# Building around a tyrosine: a minibinder for a putative anthocyanidin reductase

A tyrosine on one of the target's helices is the landmark of this site, offering a broad aromatic ring for a binder to lean on. The target is a putative anthocyanidin reductase from Cryptomeria japonica, and its designed partner is a helical minibinder of 74 residues.

Target sequence: MHRKGYDEKGSSTKVTAIKDAMRTLLIVETKKDTNFWITTTHDLTSVQVIFALIGDNDIHYQVLKYMQFTLGSIPIVHIEDVSNAHIFLMEHPSAQGRHICSVDSATIKSLKDLLSKQLKTSLKLYEEDSINRYVPFSSKKLLDMGFSYKYSLEHTFEEGIECCKKNKILN

Starting binder: DDEEEEIAAKMADLADALADIVRDSDDPKEVVKLAPKLFQDFVNNTPLDQDQKIALVQMLFAVVQKVERRRRRR

Folding the sequences together gives this model.
Amino acid sequence: MHRKGYDEKGSSTKVTAIKDAMRTLLIVETKKDTNFWITTTHDLTSVQVIFALIGDNDIHYQVLKYMQFTLGSIPIVHIEDVSNAHIFLMEHPSAQGRHICSVDSATIKSLKDLLSKQLKTSLKLYEEDSINRYVPFSSKKLLDMGFSYKYSLEHTFEEGIECCKKNKILN
Amino acid sequence: DDEEEEIAAKMADLADALADIVRDSDDPKEVVKLAPKLFQDFVNNTPLDQDQKIALVQMLFAVVQKVERRRRRR
């Protein structure tokens, strides 16, 4: 394994600023023109998740592992449901604060199990694909206001696979 | 509250440090391999609530996207 680390004791490793992008992500749930925020983790598309899990993108696989480690699960939401939630909250005059937008909470193992069935293939499993302390996301606040999701986790990945096949990046 | 502000400041410091590492690195692949470990160390040493953990994951994704854009230019 090739590993080059930052120096632990404040050495002169040159540092690159991506401050605008990182600060935007820190406040992505905050809107200038509204009193509400939507919290979501849809930063990877279903296609990107599919390729990470089938072994074609190690970088995105590392992101998924970190997400599972840090959050206790991988929250899933269809991009159209994120858009629907934004519209719903904009039209809801009493909307305030943070709203979690996640239809289901997965693990790398549960996603690989799902993809193995949908692709009819065997995916390699690692010990880290499972998690000891599962912590699901709750979108109770959003649901209590009357919001409903159109897309399940399963449908979201079925759509992703269909898209990949139509564009001939999967067989 | 003072604890929440202190944690937000630590997260901003982490974001700045990572931005600097990405900016100055000659090897983008090594930055992407190091970033998750830096975030893991931060999570292990800082008591975070769920919203703060989500923000931290989004910061990692921003780092990954920035590195991927630089790779395509090369």

Every structure and outcome here comes from computation, with nothing measured at the bench.

That tyrosine is the target's Y66, and the binder's F39, Q40, V57 and L60 gather around it. The binder's second helix reaches from target I59 to F69. Its third helix makes most of the contacts, from a salt bridge between D51 and target R98 to a hydrogen bond between E68 and target H60. Each mutant is built on the current lead, the best design so far, and compared with it.

## Mutant 1: D24L and V64E

With D24L and V64E together, the design is predicted to bind worse. Position 24, in helix 1, has no lasting contact with the target in either form. In helix 3, V64 rests against target I59 and V63, while the glutamate keeps V63, leaves I59 and hydrogen-bonds to target H60.

The binder shifts, and its E68 loses H60 while its Q40 loses Y66. A charge beside nonpolar side chains may be the problem, though the swaps are not tested separately.

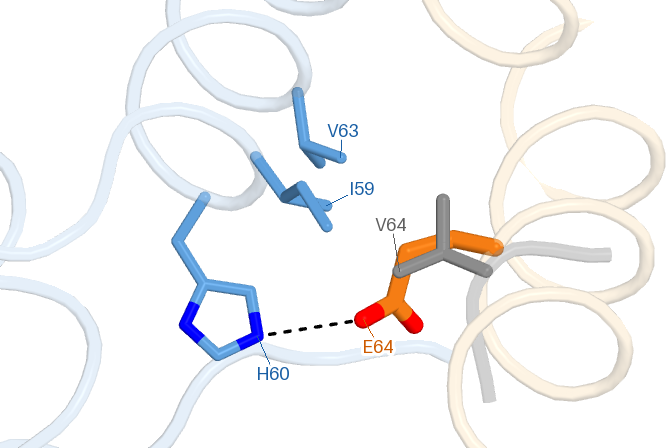
V64E, with the old side chain in gray, the new one in orange, and target I59, H60 and V63 in blue. Each close-up shows one of several predicted models, with close polar atoms joined by dashes; the text follows the consensus of the predictions, so the two can differ.

## Mutant 2: E30M and V43A

The predicted effect of E30M plus V43A is negative. Both lie in helix 2, where position 30 stays off the interface. V43 touches the ring of target F69, and the shorter alanine loses that contact as the binder moves. Giving up this hydrophobic packing is a plausible cost, but E30M could contribute.

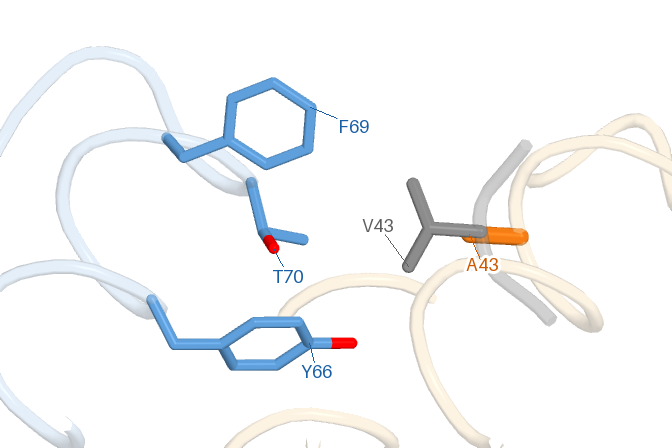
V43A beside target Y66, F69 and T70.

## Mutant 3: E30K

E30K alone leaves predicted binding about the same. Neither glutamate nor lysine engages the target, which may be why reversing the charge is tolerated. The binder does resettle: its Q58 loses a hydrogen bond to the backbone of target T40, and its L60 and V64 part from target V63 and I59, respectively. Contacts can evidently vanish from a model at little cost.

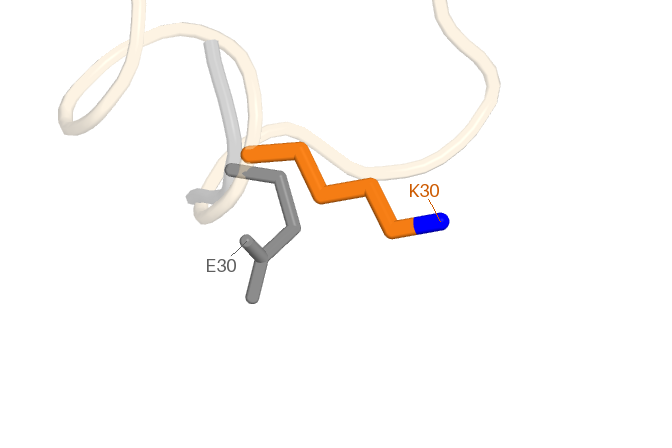
E30K, with the old binder overlaid on the new pose and no target residue near enough to show.

## Mutant 4: Q40V

Q40V makes no real difference to the prediction. The glutamine in helix 2 lies against target Y66 and F69, whereas valine keeps only F69. As the binder shifts, its K29 meets target I59 and its V64 leaves it. Glutamine's length and polar tip appear dispensable, but without a gain the swap is not kept.

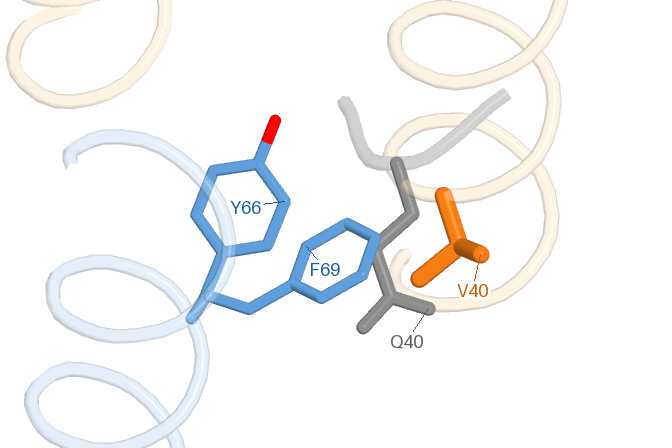
Q40V next to target Y66 and F69.

## Mutant 5: L18T

The L18T mutant is expected to bind about as well as the current lead. Neither leucine nor the smaller, more polar threonine holds a contact with the target from this spot in helix 1. Binder L60 and V64 again slip away from target V63 and I59, with no evident penalty.

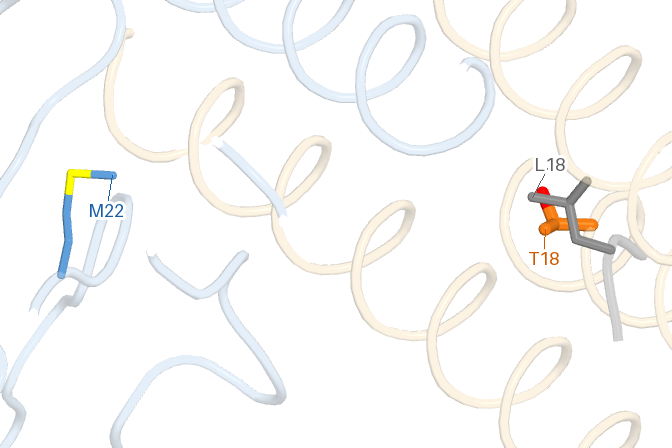
L18T, shown with target M22.

## Mutant 6: M11L

M11L is predicted to weaken binding. The methionine in helix 1 has no stable partner on the target, while leucine reaches target I18, and binder M59 picks up target L25.

In exchange, the shifted binder gives up the same Q58, L60 and V64 contacts as in mutant 3. Those losses are harmless there, so the contacts do not explain this result.

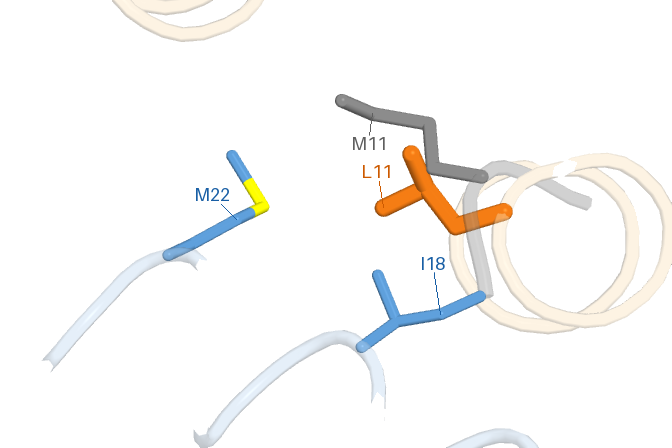
M11L near target I18 and M22, with the old binder superimposed on the new pose.

## Mutant 7: D51N

The predicted effect of D51N is neutral. Early in helix 3, the aspartate forms a salt bridge with target R98. Asparagine is similar in size but uncharged, and it stays against the arginine with a hydrogen bond. A polar partner may therefore be enough here, even as binder Q58 loses its bond to target T40.

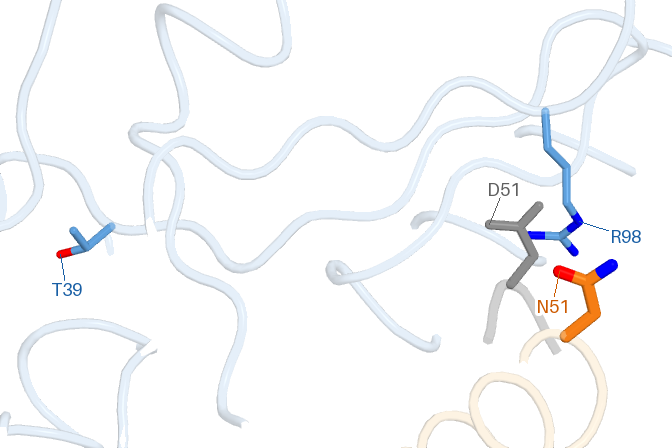
D51N alongside target T39 and R98.

## Mutant 8: Q50E

Q50E makes the design less likely to bind, by the model. This helix 3 position only grazes target I100 and F137, before and after. The binder moves, bringing its R71 onto target I59 and breaking its Q58 bond to T40. A charge may be unwelcome beside those nonpolar residues, but such faint contacts leave the cause uncertain.

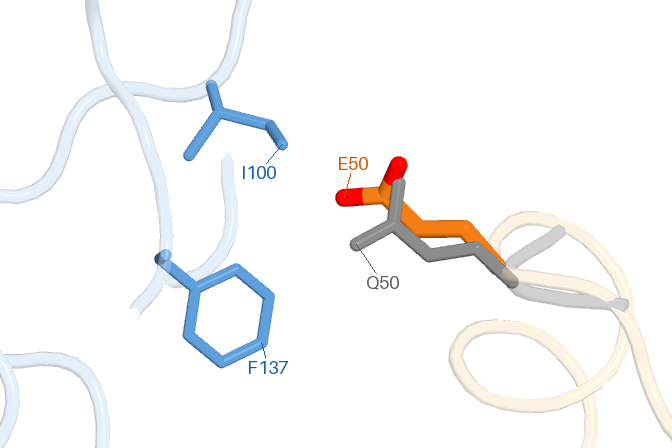
Q50E by target I100 and F137, with the old binder overlaid on the new pose.

## Mutant 9: M59E and L60I

Combining M59E and L60I leaves predicted binding essentially unchanged. In the middle of helix 3, glutamate gives up the methionine's contact with target M22. Isoleucine keeps the leucine's hold on target Y66 but not on V63.

Binder Q40 also leaves Y66, and Q58 loses its backbone partner. The M22 contact looks expendable, although one swap could be offsetting the other.

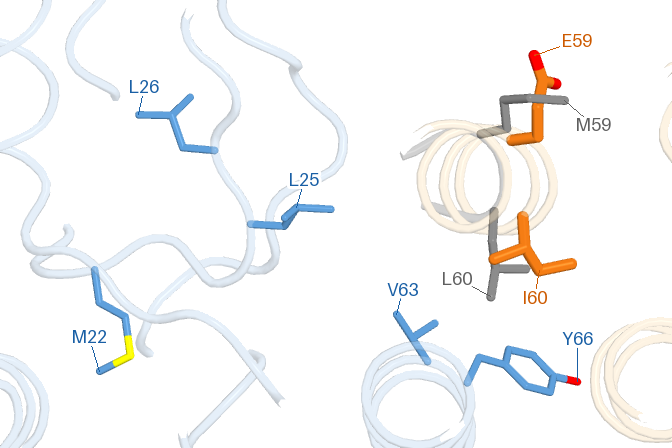
M59E and L60I among target M22, L25, L26, V63 and Y66.

## Mutant 10: D20E

D20E is predicted neither to strengthen nor to weaken binding. The aspartate in helix 1 just brushes target V15, and glutamate, longer but equally charged, makes no persistent contact. The accompanying losses, binder Q58 from target T40 and binder V64 from target I59, have been tolerated before.

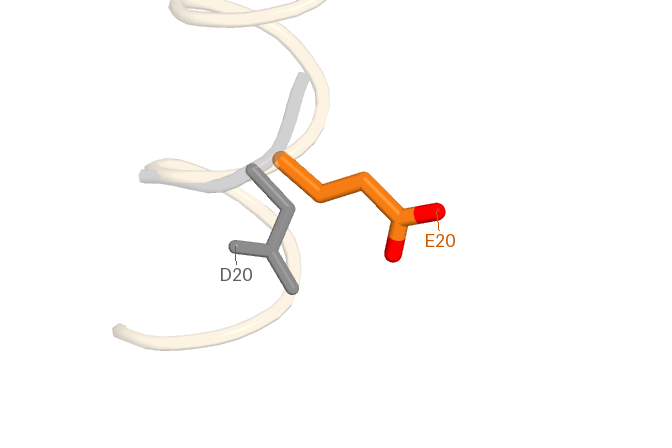
D20E, with the old binder placed on the new pose and no target residue within drawing range.

## Mutant 11: L38R

By the model, L38R is about as likely to bind as the current lead, which is still the starting design. Trading leucine for a long, charged arginine is a big chemical change, but neither engages the target from this helix 2 position. Binder L60 and V64 once more drift from target V63 and I59.

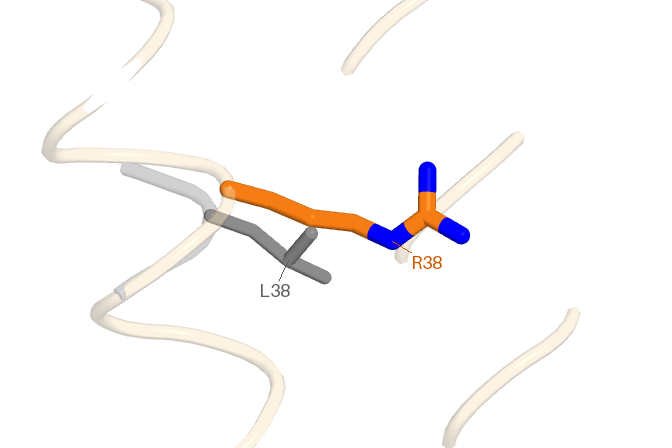
L38R, with the old binder aligned to the new pose and the target too distant to draw.

## Mutant 12: P36L

The P36L mutant is expected to be a far stronger binder, and it becomes the current lead. Proline in helix 2 hardly reaches target Y66, whereas leucine settles against both Y66 and Q62.

A larger nonpolar side chain probably covers the tyrosine ring better. Leucine also supplies the backbone NH that proline lacks, which may make the helix more regular. The gain comes even though the binder shifts and loses the contacts of its Q40 with Y66, Q58 with T40 and V64 with I59.

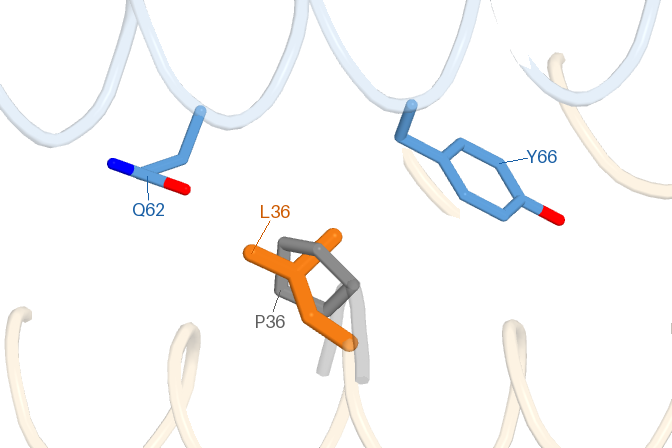
P36L with target Q62 and Y66, the old binder overlaid on the new pose.

## Mutant 13: L56A and R69Y

Adding L56A and R69Y to the P36L design has a negative predicted effect. Both are in helix 3. Position 56 skims target Y66 as either leucine or alanine, and binder position 69 has no regular target contact in either form. The pose changes, but the contacts offer no explanation and single out neither swap.

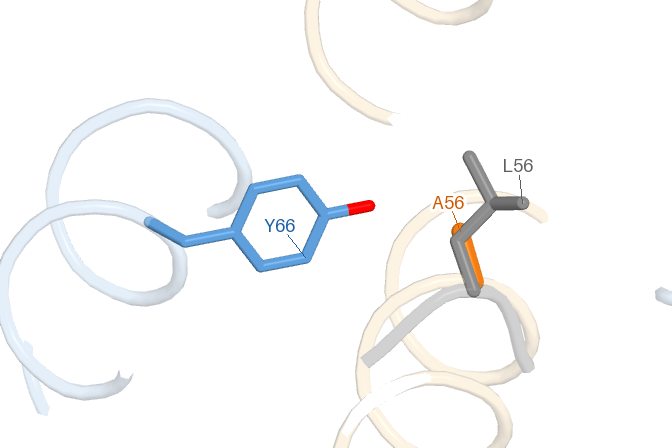
L56A near target Y66, with the old binder superimposed on the new pose.

## Mutant 14: K29Q and A55D

K29Q and A55D together are predicted to strengthen binding, and both join P36L in the current lead. In helix 2, glutamine lies against target I59 just as the lysine does. In helix 3, an alanine with no target partner becomes an aspartate that forms a salt bridge with target R98.

Binder D51 also gains a backbone hydrogen bond with R98 as the pose adjusts. Acidic residues about a helical turn apart suit arginine's broad, positively charged tip. That is a likely source of the gain, but neither swap is tested alone, so the credit belongs to the pair.

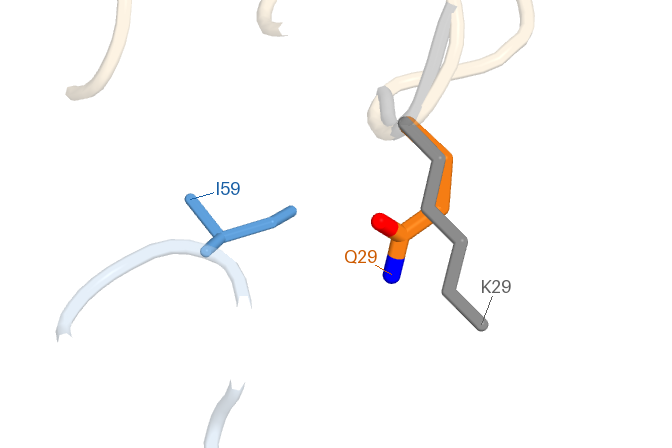
K29Q beside target I59, with the old binder laid over the new pose.

## Mutant 15: L60F and Q65E

With L60F and Q65E, the design is expected to be a weaker binder. Phenylalanine touches the same target residues as leucine, V63 and Y66. Farther along helix 3, Q65 hydrogen-bonds to target D43, and glutamate loses that link.

Glutamine's amide can donate a hydrogen bond to aspartate, while a charged glutamate cannot and would tend to repel it. This may explain the decline, though the bulkier ring at position 60 could share the blame.

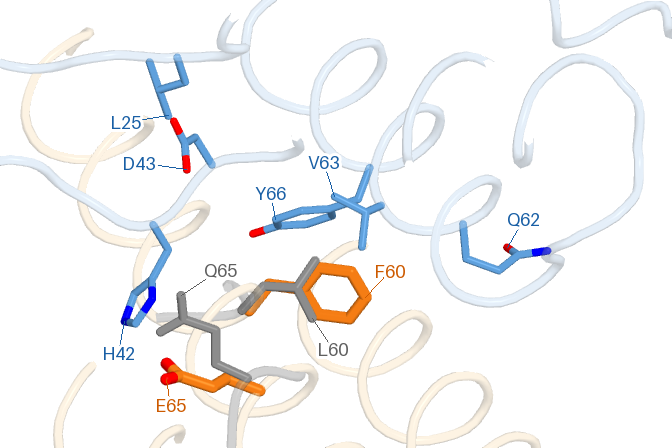
L60F and Q65E amid target L25, H42, D43, Q62, V63 and Y66.

## Mutant 16: Q50F and F61A

The mutant carrying Q50F and F61A is predicted to bind far worse. In the current lead, F61 extends from helix 3 to nestle among target H42, D43, L44, V63 and M67, bridging a loop and a helix. Alanine retains only a glancing touch on D43.

The new F50 meets target I100 and F137, and binder I54 gains target L71. Removing the ring at position 61 looks costly, but this pair alone cannot apportion the damage.

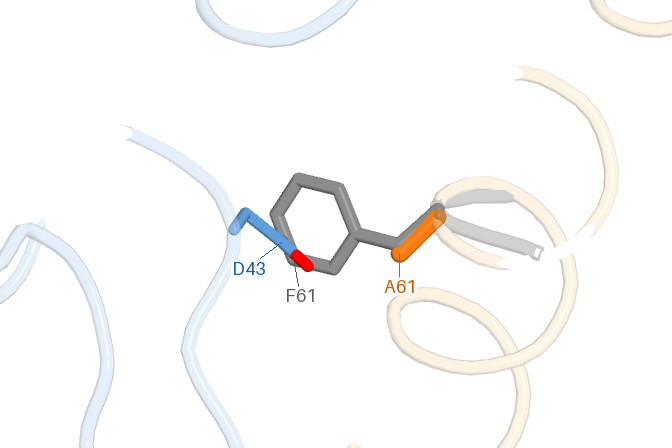
F61A with target D43, the old binder overlaid on the new pose.

## Mutant 17: Q50F

On its own, Q50F is predicted to weaken binding. Glutamine scarcely meets target F137, while phenylalanine presses against both I100 and F137. Meanwhile, binder V57 loses target M67.

Both a charged and an aromatic replacement fare worse at position 50, suggesting that neutral, polar glutamine suits it for reasons the contacts leave unclear. The drop is smaller than in mutant 16, which points to F61A as the source of the extra loss there.

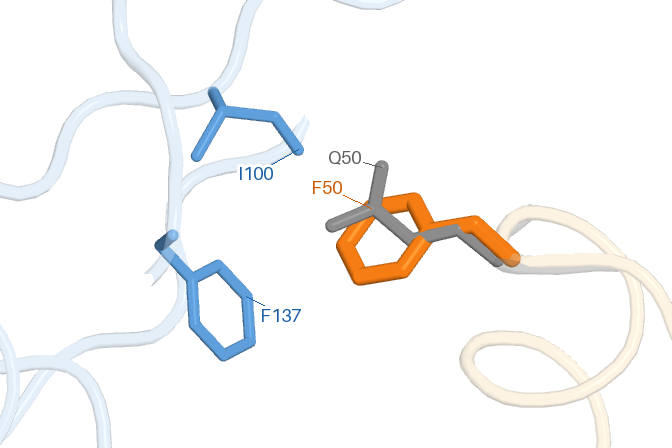
Q50F next to target I100 and F137.

## Mutant 18: V64A

V64A has a strongly negative predicted effect. In the current lead, this helix 3 valine sits only lightly against target I59, H60 and V63, and alanine still brushes I59 and V63. However, the binder shifts, its Q29 leaves I59, and its E68 loses the hydrogen bond to H60.

The E68 bond also disappears in mutant 1, which carries V64E. Valine may act as a spacer whose compact, branched shape keeps neighboring contacts aligned.

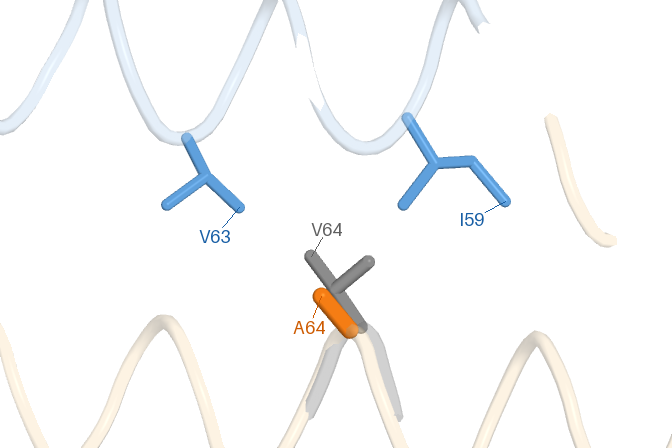
V64A near target I59 and V63, with the old binder aligned to the new pose.

## The final design

The best design is mutant 14, which carries K29Q, P36L and A55D. It is predicted to bind far better than the start, and its interface is modelled with confidence.

Final binder: DDEEEEIAAKMADLADALADIVRDSDDPQEVVKLALKLFQDFVNNTPLDQDQKIDLVQMLFAVVQKVERRRRRR

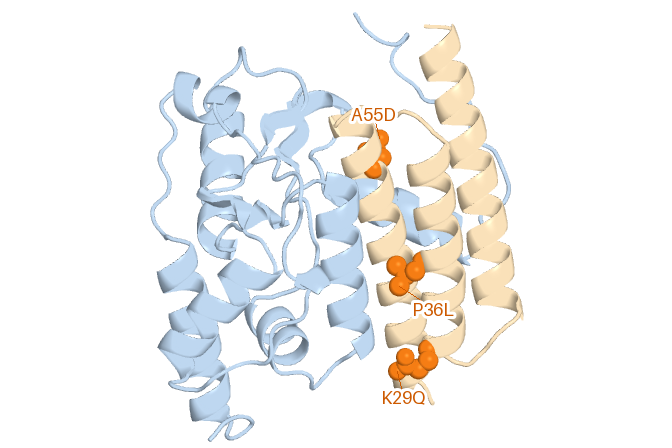
The final complex, with the target in pale blue, the binder in pale orange, and the side chains from K29Q, P36L and A55D as orange spheres.

## What this target wants

The predictions favor nonpolar cover around target Y66, supplied by binder L36, F39 and L60. Leucine in place of proline at position 36 is the clearest single gain. Binder V32, V43 and V57 extend the hydrophobic surface toward target I59, F69 and M67, respectively. In helix 3, the models prefer phenylalanine at position 61, between the target's loop and helix, and valine at 64.

Around that core, they favor matched polar groups on the binder: aspartates at 51 and 55 facing target R98, a hydrogen-bond donor at 65 for target D43, and glutamate at 68 for target H60. The evidence for 55 and 65 comes from paired swaps, 68 is never varied, and asparagine is tolerated at 51 in the starting design.

The predictions argue against shrinking binder F61 or V64 to alanine, replacing Q50 with glutamate or phenylalanine, and making the M11L swap. More tentatively, they disfavor acids at 64 and 65 and alanine at 43. Extra contact at the edge of this site does not ensure better predicted binding, so the safer course is to cover the tyrosine and preserve the shapes packed near it.